Student: What is the target?

Tutor: It is the asymmetrical bis(5'-nucleosyl)-tetraphosphatase of Planctomycetia, or possibly one domain of it. The site comprises an exposed strand and neighboring loops and helices.

Student: The target sequence is: MGKDSEPIRAAGVLLFRQTPGREFLLMRHPDRWDLPKGHLEPGESEEQAALRELEEETGIPREAVRLDPRFRYESRYEVRPRRQPNRWVPKVLAIFLGELVEPHEVHVTEHDSYRWWPWPPQASIQKMAIDPLLKAVADYWQEPLRWGESDGEDLHEDRR

Our starting 64-residue minibinder is: MKRKILRFKNKDGEVVLTITVDFYWKGGRFMVRATPYVLNPKKLNRKMLAELLALDSLTFEIEQ

Folding the sequences together gives this model.
Amino acid sequence: MGKDSEPIRAAGVLLFRQTPGREFLLMRHPDRWDLPKGHLEPGESEEQAALRELEEETGIPREAVRLDPRFRYESRYEVRPRRQPNRWVPKVLAIFLGELVEPHEVHVTEHDSYRWWPWPPQASIQKMAIDPLLKAVADYWQEPLRWGESDGEDLHEDRR
Amino acid sequence: MKRKILRFKNKDGEVVLTITVDFYWKGGRFMVRATPYVLNPKKLNRKMLAELLALDSLTFEIEQ
Repeated sequence: MGKDSEPIRAAGVLLFRQTPGREFLLMRHPDRWDLPKGHLEPGESEEQAALRELEEETGIPREAVRLDPRFRYESRYEVRPRRQPNRWVPKVLAIFLGELVEPHEVHVTEHDSYRWWPWPPQASIQKMAIDPLLKAVADYWQEPLRWGESDGEDLHEDRR
Repeated sequence: MKRKILRFKNKDGEVVLTITVDFYWKGGRFMVRATPYVLNPKKLNRKMLAELLALDSLTFEIEQ
């Protein structure tokens, strides 16, 4: 195990609640939606980091969240540092499914705001960063997504 | 194993980014791996860059 073979690692939670319908939590930046997430600390598992970052960013205690042990989504990236052009450094963001086991308020710490989105969402949210994750969850749950008529193009980026 | 390829086009119809999504089972866990590839970094716009930052990494080569 060399330092150059270790991925840069982050983890986050796609958090669901059922009250009365199923909803998932996204956090708002000025120009995008994102999940609660952040980098792993030394000695942490991905699941530990995901739950810690959720608590830090929303105030939801990790004890109130049950992660699904049978689902893991990752975004895996590779970069070549300028100083070491023959090396690829992987970057990995791991995302887990979580469910609130009791009601909790969201207390935003680092983001502009938050929203609980209905599941299934009625339209595309973010074609590169969010929609692929949501479609993967739909496949996992065997609940195919149907994004209104305008949501049928997962091969097209919406330009404005 | 199942693979989907998502292609993202700029205003001129050029594919500038792909995301390869692989699905597989490992040890009873449903695994999904999404791998973005930037085909033309000069054609990425600010919105595309913002979404890639939300993925918490970039996969194109670092400028030499």

How should I read the outcomes?

Tutor: Every structure and binding verdict here comes from computation, not experiment. Each candidate is compared with the template, the best design so far. Substitutions are in the binder, and the residues they contact are the target's.

Student: What does Ala34Gln do?

Tutor: Ala34 rests against Tyr73 and makes backbone hydrogen bonds to Glu74 and Arg76. Predicted affinity falls sharply. No reliable binding arrangement emerges, perhaps because glutamine crowds the paired strands.

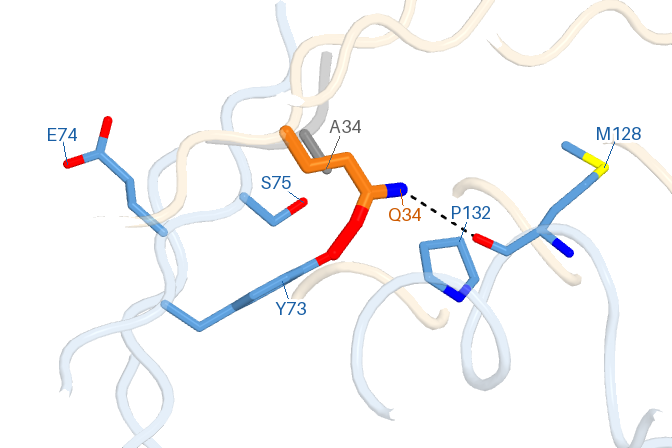
Ala34Gln near target Tyr73, Glu74 and Ser75, with the old side chain gray, the new one orange and target residues blue. Throughout, dashed lines are the polar contacts of just the one model drawn; the text follows the consensus of the predictions, so the two can differ.

Student: And Ala34Gln with Phe8Tyr?

Tutor: Phe8 lies against Lys127 and Met128. The pair is predicted to be strongly deleterious. Tyr8 hydrogen-bonds to the Lys127 backbone and Gln34 to Tyr73, but binder Glu51 loses its bond to the Ala129 backbone. The new bonds apparently cannot offset the glutamine's cost.

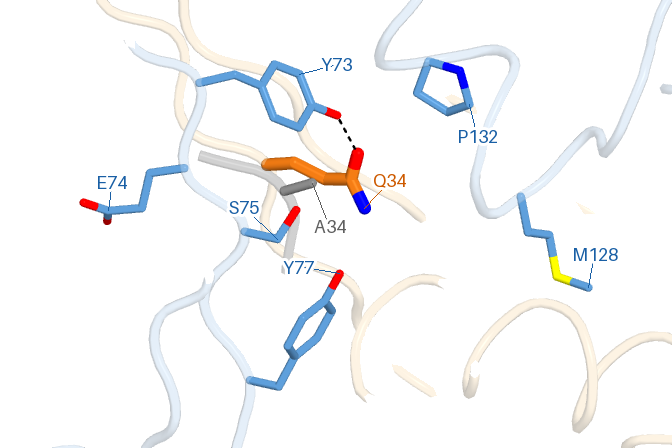
Ala34Gln near target Tyr73, Ser75 and Met128.

Student: What about Glu63Leu?

Tutor: Glu63 only grazes Arg82. The substitution is predicted to be neutral. Leucine reaches Trp88, but the binder shifts and its Leu6 leaves Leu155, so gain and loss may cancel.

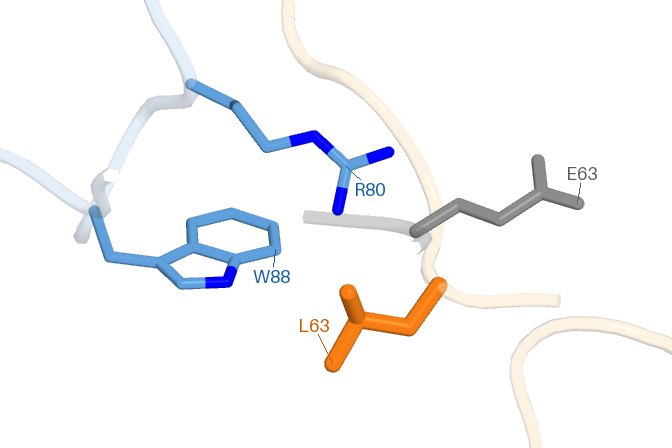
Glu63Leu near target Arg80 and Trp88, with the old binder overlaid on the new pose.

Student: Phe8Tyr with Arg29Lys?

Tutor: Besides Phe8's contacts, this involves Arg29, which forms a salt bridge with Glu47, hydrogen-bonds to the Pro69 backbone and lies along Arg70, Phe71 and Arg72. The candidate is predicted to bind worse. The binder shifts, Lys29 keeps only Arg70, and Tyr8 only Lys127. Lysine may lack the reach for arginine's network.

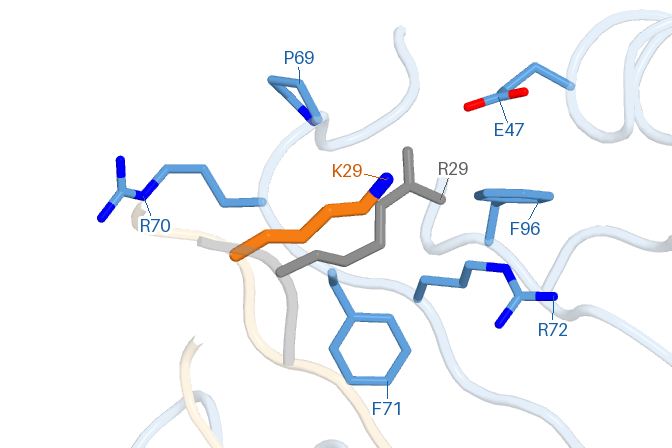
Arg29Lys near target Glu47, Pro69 and Arg70.

Student: And Phe8Tyr with Arg29Met?

Tutor: The same contacts are at stake, and the result is computed to be unfavorable. Methionine retains the packing but neither polar bond. That suggests arginine's charged tip matters, though both position 29 candidates carry Tyr8, which loses Met128 and could be responsible.

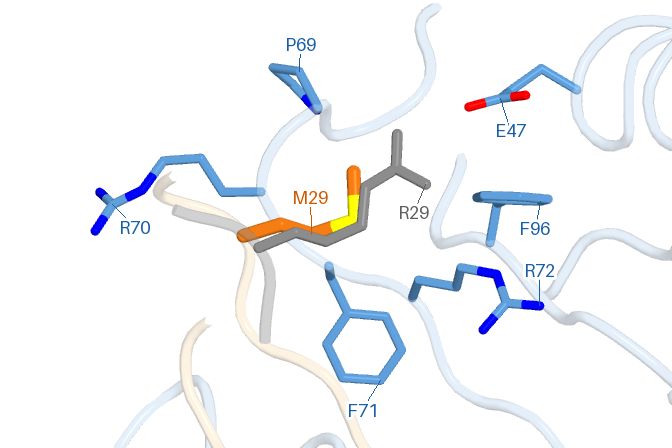
Arg29Met near target Glu47, Phe71 and Arg72.

Student: How about Lys11Glu with Leu58Glu?

Tutor: Lys11 has no lasting contact, while Leu58 brushes Tyr77, Val79 and Lys91. Predicted affinity rises, making this the template. Glu11 stays clear of the target and Glu58 just skims His39 and Arg82, so contacts do not explain the gain.

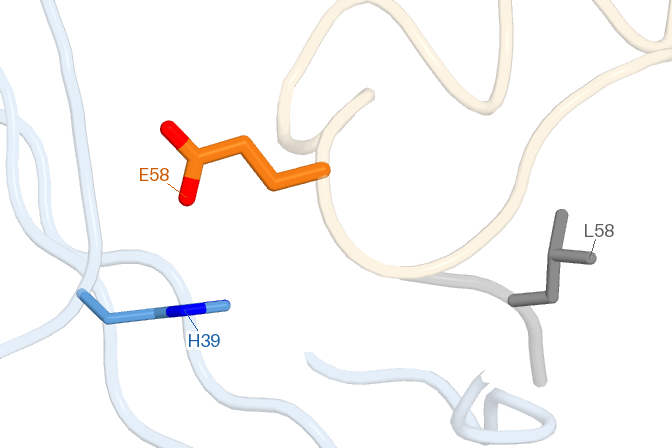
Leu58Glu near target His39, with the old binder overlaid on the new pose.

Student: Leu6Phe with Met31His?

Tutor: Leu6 sits against Pro132 and Asp154, and Met31 against Arg72. Together they are predicted to be deleterious. Phe6 moves to Lys135 and His31 hardly reaches Arg72. Either ring may fit less well than the flexible chain it replaces.

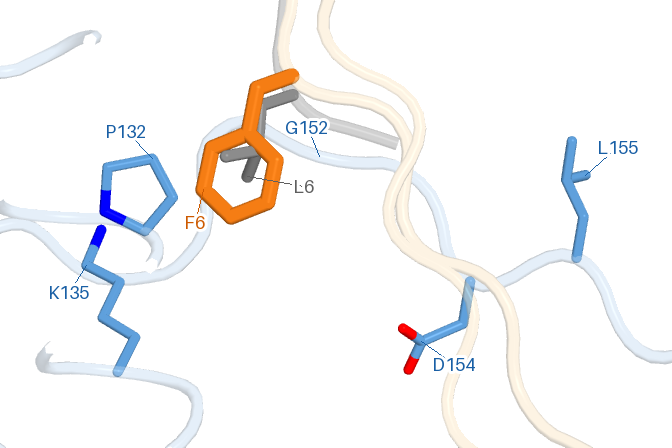
Leu6Phe near target Pro132, Lys135 and Asp154.

Student: What happens with Lys4Arg and Thr59Ile?

Tutor: Lys4 forms a salt bridge with Asp139, and Thr59 has only glancing contacts, including Val79. Predicted affinity is essentially unchanged, so the template stays. Arg4 adds a salt bridge to Glu153 and Ile59 meets Tyr77, but extra contacts need not bring a net gain.

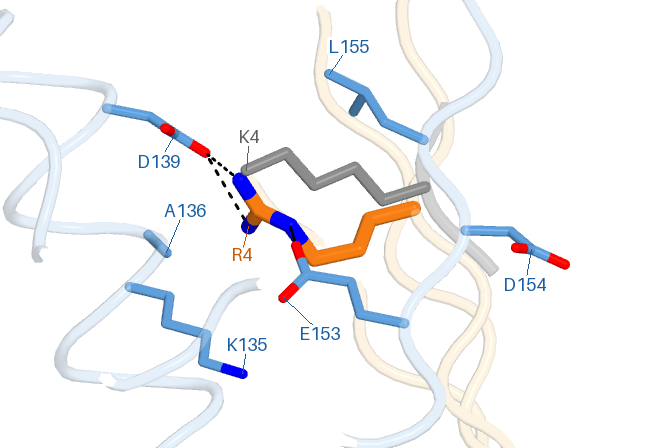
Lys4Arg near target Asp139, Glu153 and Leu155.

Student: Ile5Glu with Glu58Leu?

Tutor: Ile5 skims Gly152 and Asp154, and Glu58 skims His39 and Arg82. This candidate is predicted to bind much worse. Both new side chains make only faint contacts, leaving the drop unexplained. Glu5 might be repelled by the target's acidic tail, but the pair also undoes an earlier substitution.

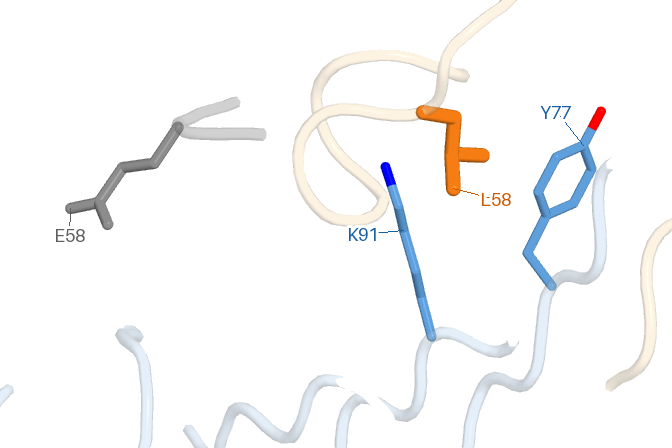
Glu58Leu near target Tyr77 and Lys91, with the old binder overlaid on the new pose.

Student: And Thr59Leu with Glu63Tyr?

Tutor: Thr59 is peripheral, and Glu63 has no stable partner in this template. The combination is computed to be favorable and becomes the template. Leu59 leans on Tyr77, binder Asp56 gains a hydrogen bond to that tyrosine, and Tyr63 makes no persistent contact. The helix may seat better, since Ile59 also reached Tyr77 without a net gain.

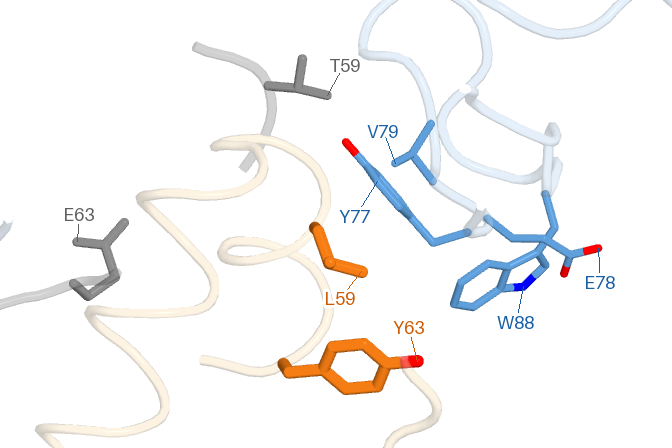
Thr59Leu and Glu63Tyr near target Tyr77, Val79 and Trp88, with the old binder overlaid on the new pose.

Student: What does Leu55Val do?

Tutor: Leu55 nestles against Ala129 here. Predicted affinity falls. Valine touches Tyr77 instead, and this shorter side chain, less suited to a helix, probably fills the space less well.

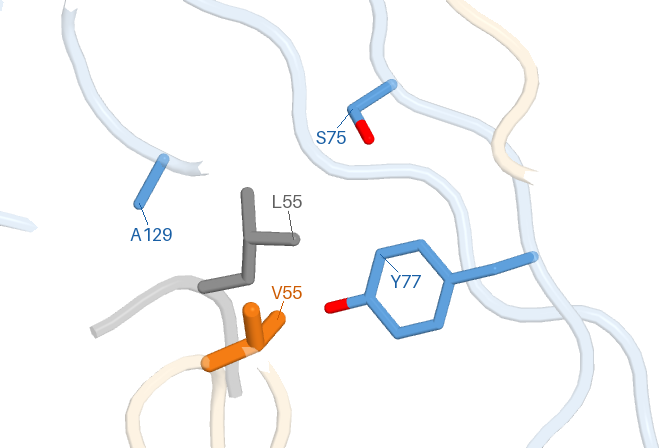
Leu55Val near target Ser75, Tyr77 and Ala129.

Student: Ile5Val with Met48Leu?

Tutor: Ile5 now makes a backbone bond with Asp154 and touches His156, while Met48 contacts Met128. The pair is predicted to be neutral and is not kept. Val5 bonds to the His156 backbone instead, and Leu48 nearly loses Met128, suggesting some tolerance at both positions.

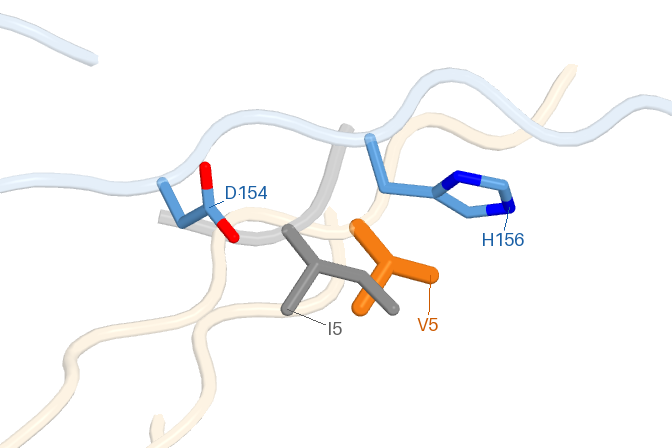
Ile5Val near target Asp154 and His156.

Student: How about Val15Leu with Leu53Ala?

Tutor: Val15 has no regular partner, and Leu53 lies against Arg32. This candidate is predicted to bind better, and both substitutions carry forward. Leu15 remains off the interface, Ala53 keeps Arg32, and binder Glu51 regains its bond to the Ala129 backbone. Alanine may let the helix settle, though neither substitution is isolated.

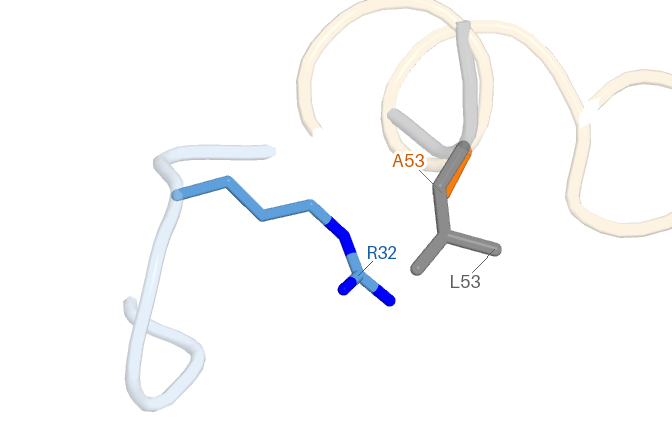
Leu53Ala near target Arg32.

Student: Asp56Val with Ile62Tyr?

Tutor: Asp56 hydrogen-bonds to Tyr77 and forms a salt bridge with Lys91, while Ile62 contacts Val79 and Trp88. The result is computed to be highly unfavorable. The binder shifts, Val56 loses both polar bonds, and Tyr62 moves to Arg82. Either the lost bonds or the lost hydrophobic packing could account for it.

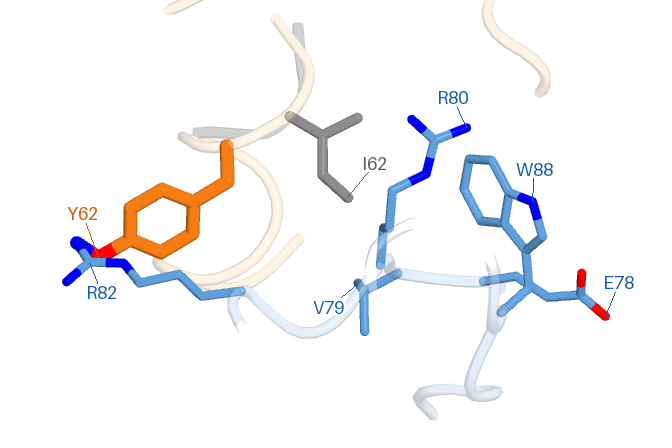
Ile62Tyr near target Val79, Arg82 and Trp88.

Student: What about Pro36Tyr?

Tutor: Pro36 rests on Tyr77. The substitution is predicted to be beneficial and joins the template. Tyr36 packs against Ser75, pairs its backbone with Arg76 and hydrogen-bonds to the Met128 backbone. Unlike proline, it has an amide hydrogen to donate, so it probably extends the strand pairing while its side chain bridges to the loop.

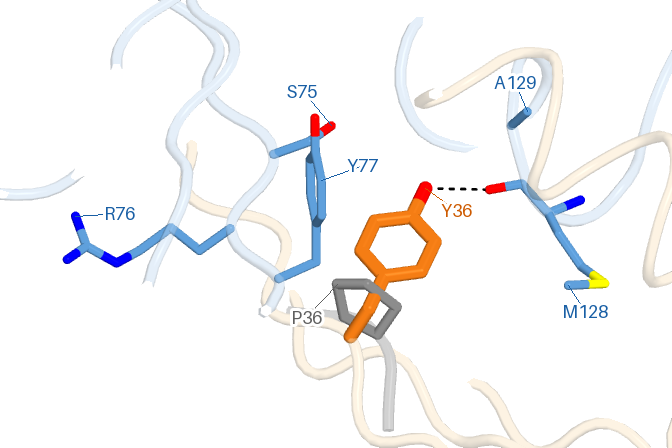
Pro36Tyr near target Ser75, Arg76 and Met128.

Student: Ile19Met with Leu55Asn?

Tutor: Ile19 touches Met128, and Leu55 now touches Tyr77. Predicted affinity falls. Met19 adds Pro132 and Asn55 hydrogen-bonds to Ser75 and Tyr77, but the bond from binder Glu51 to Ala129 disappears. Burying a polar amide may cost more than it returns, although Met19 could contribute.

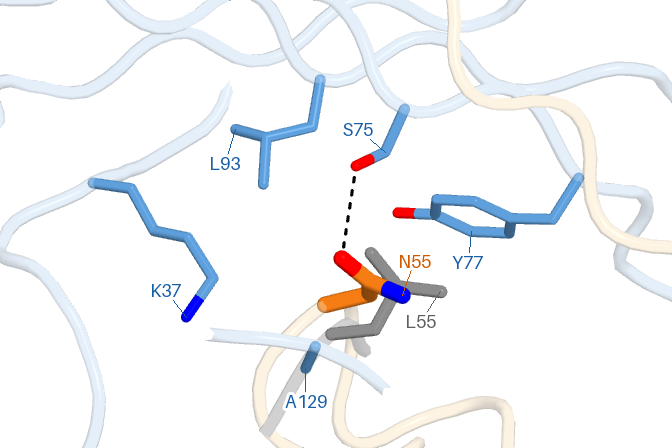
Leu55Asn near target Ser75, Tyr77 and Ala129.

Student: And Ala34Val with Leu55Tyr?

Tutor: Ala34 still sits against Tyr73 in the paired strand, and Leu55 against Tyr77. The pair is predicted to bind far worse. Val34 keeps alanine's contacts and Tyr55 reaches Leu93, Ile95 and Ala129, but binder Leu6 loses Pro132 and binder Glu51 loses its Ala129 bond. Either larger side chain could be crowding the interface.

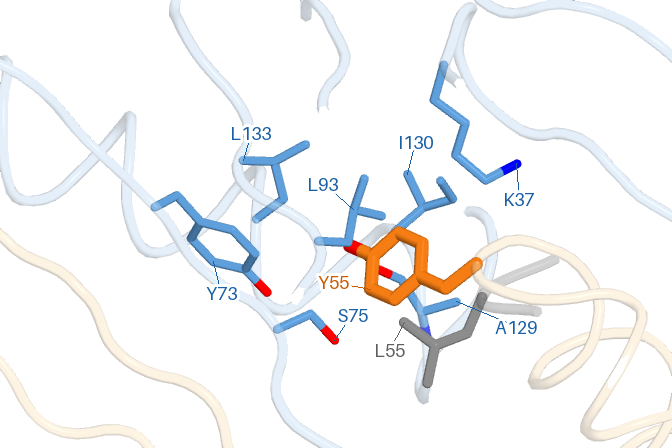
Leu55Tyr near target Ser75, Leu93 and Ala129.

Student: Which design comes out best?

Tutor: The one carrying Lys11Glu, Val15Leu, Pro36Tyr, Leu53Ala, Leu58Glu, Thr59Leu and Glu63Tyr. It is predicted to bind far better than the start, with a confidently modelled interface.

Its sequence is: MKRKILRFKNEDGELVLTITVDFYWKGGRFMVRATYYVLNPKKLNRKMLAELAALDSELFEIYQ

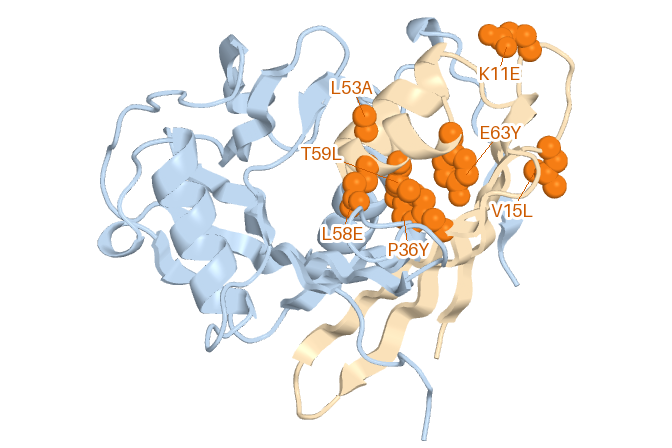
The final complex, with the target pale blue, the binder pale orange and side chains differing from the start as orange spheres.

Student: So what does this target want?

Tutor: The predictions favor a binder strand, residues 30 to 36, paired with target Arg70 to Arg76, with small alanine at 34 and tyrosine at 36. They also favor leucine at 55, near target Tyr77 and Ala129.

The best model surrounds target Met128 with hydrophobic binder residues, including Phe8, Leu17 and Ile19, while binder Glu51 bonds to that loop's backbone. Evidence from paired substitutions supports, less firmly, keeping binder Arg29 for Glu47, Asp56 for Tyr77 and Lys91, and Ile62 for Val79 and Trp88.

The predictions argue against glutamine at 34, proline at 36 and valine at 55, and more tentatively against asparagine or tyrosine at 55. Avoid adding bulk or hydrogen bonds at the expense of the existing fit.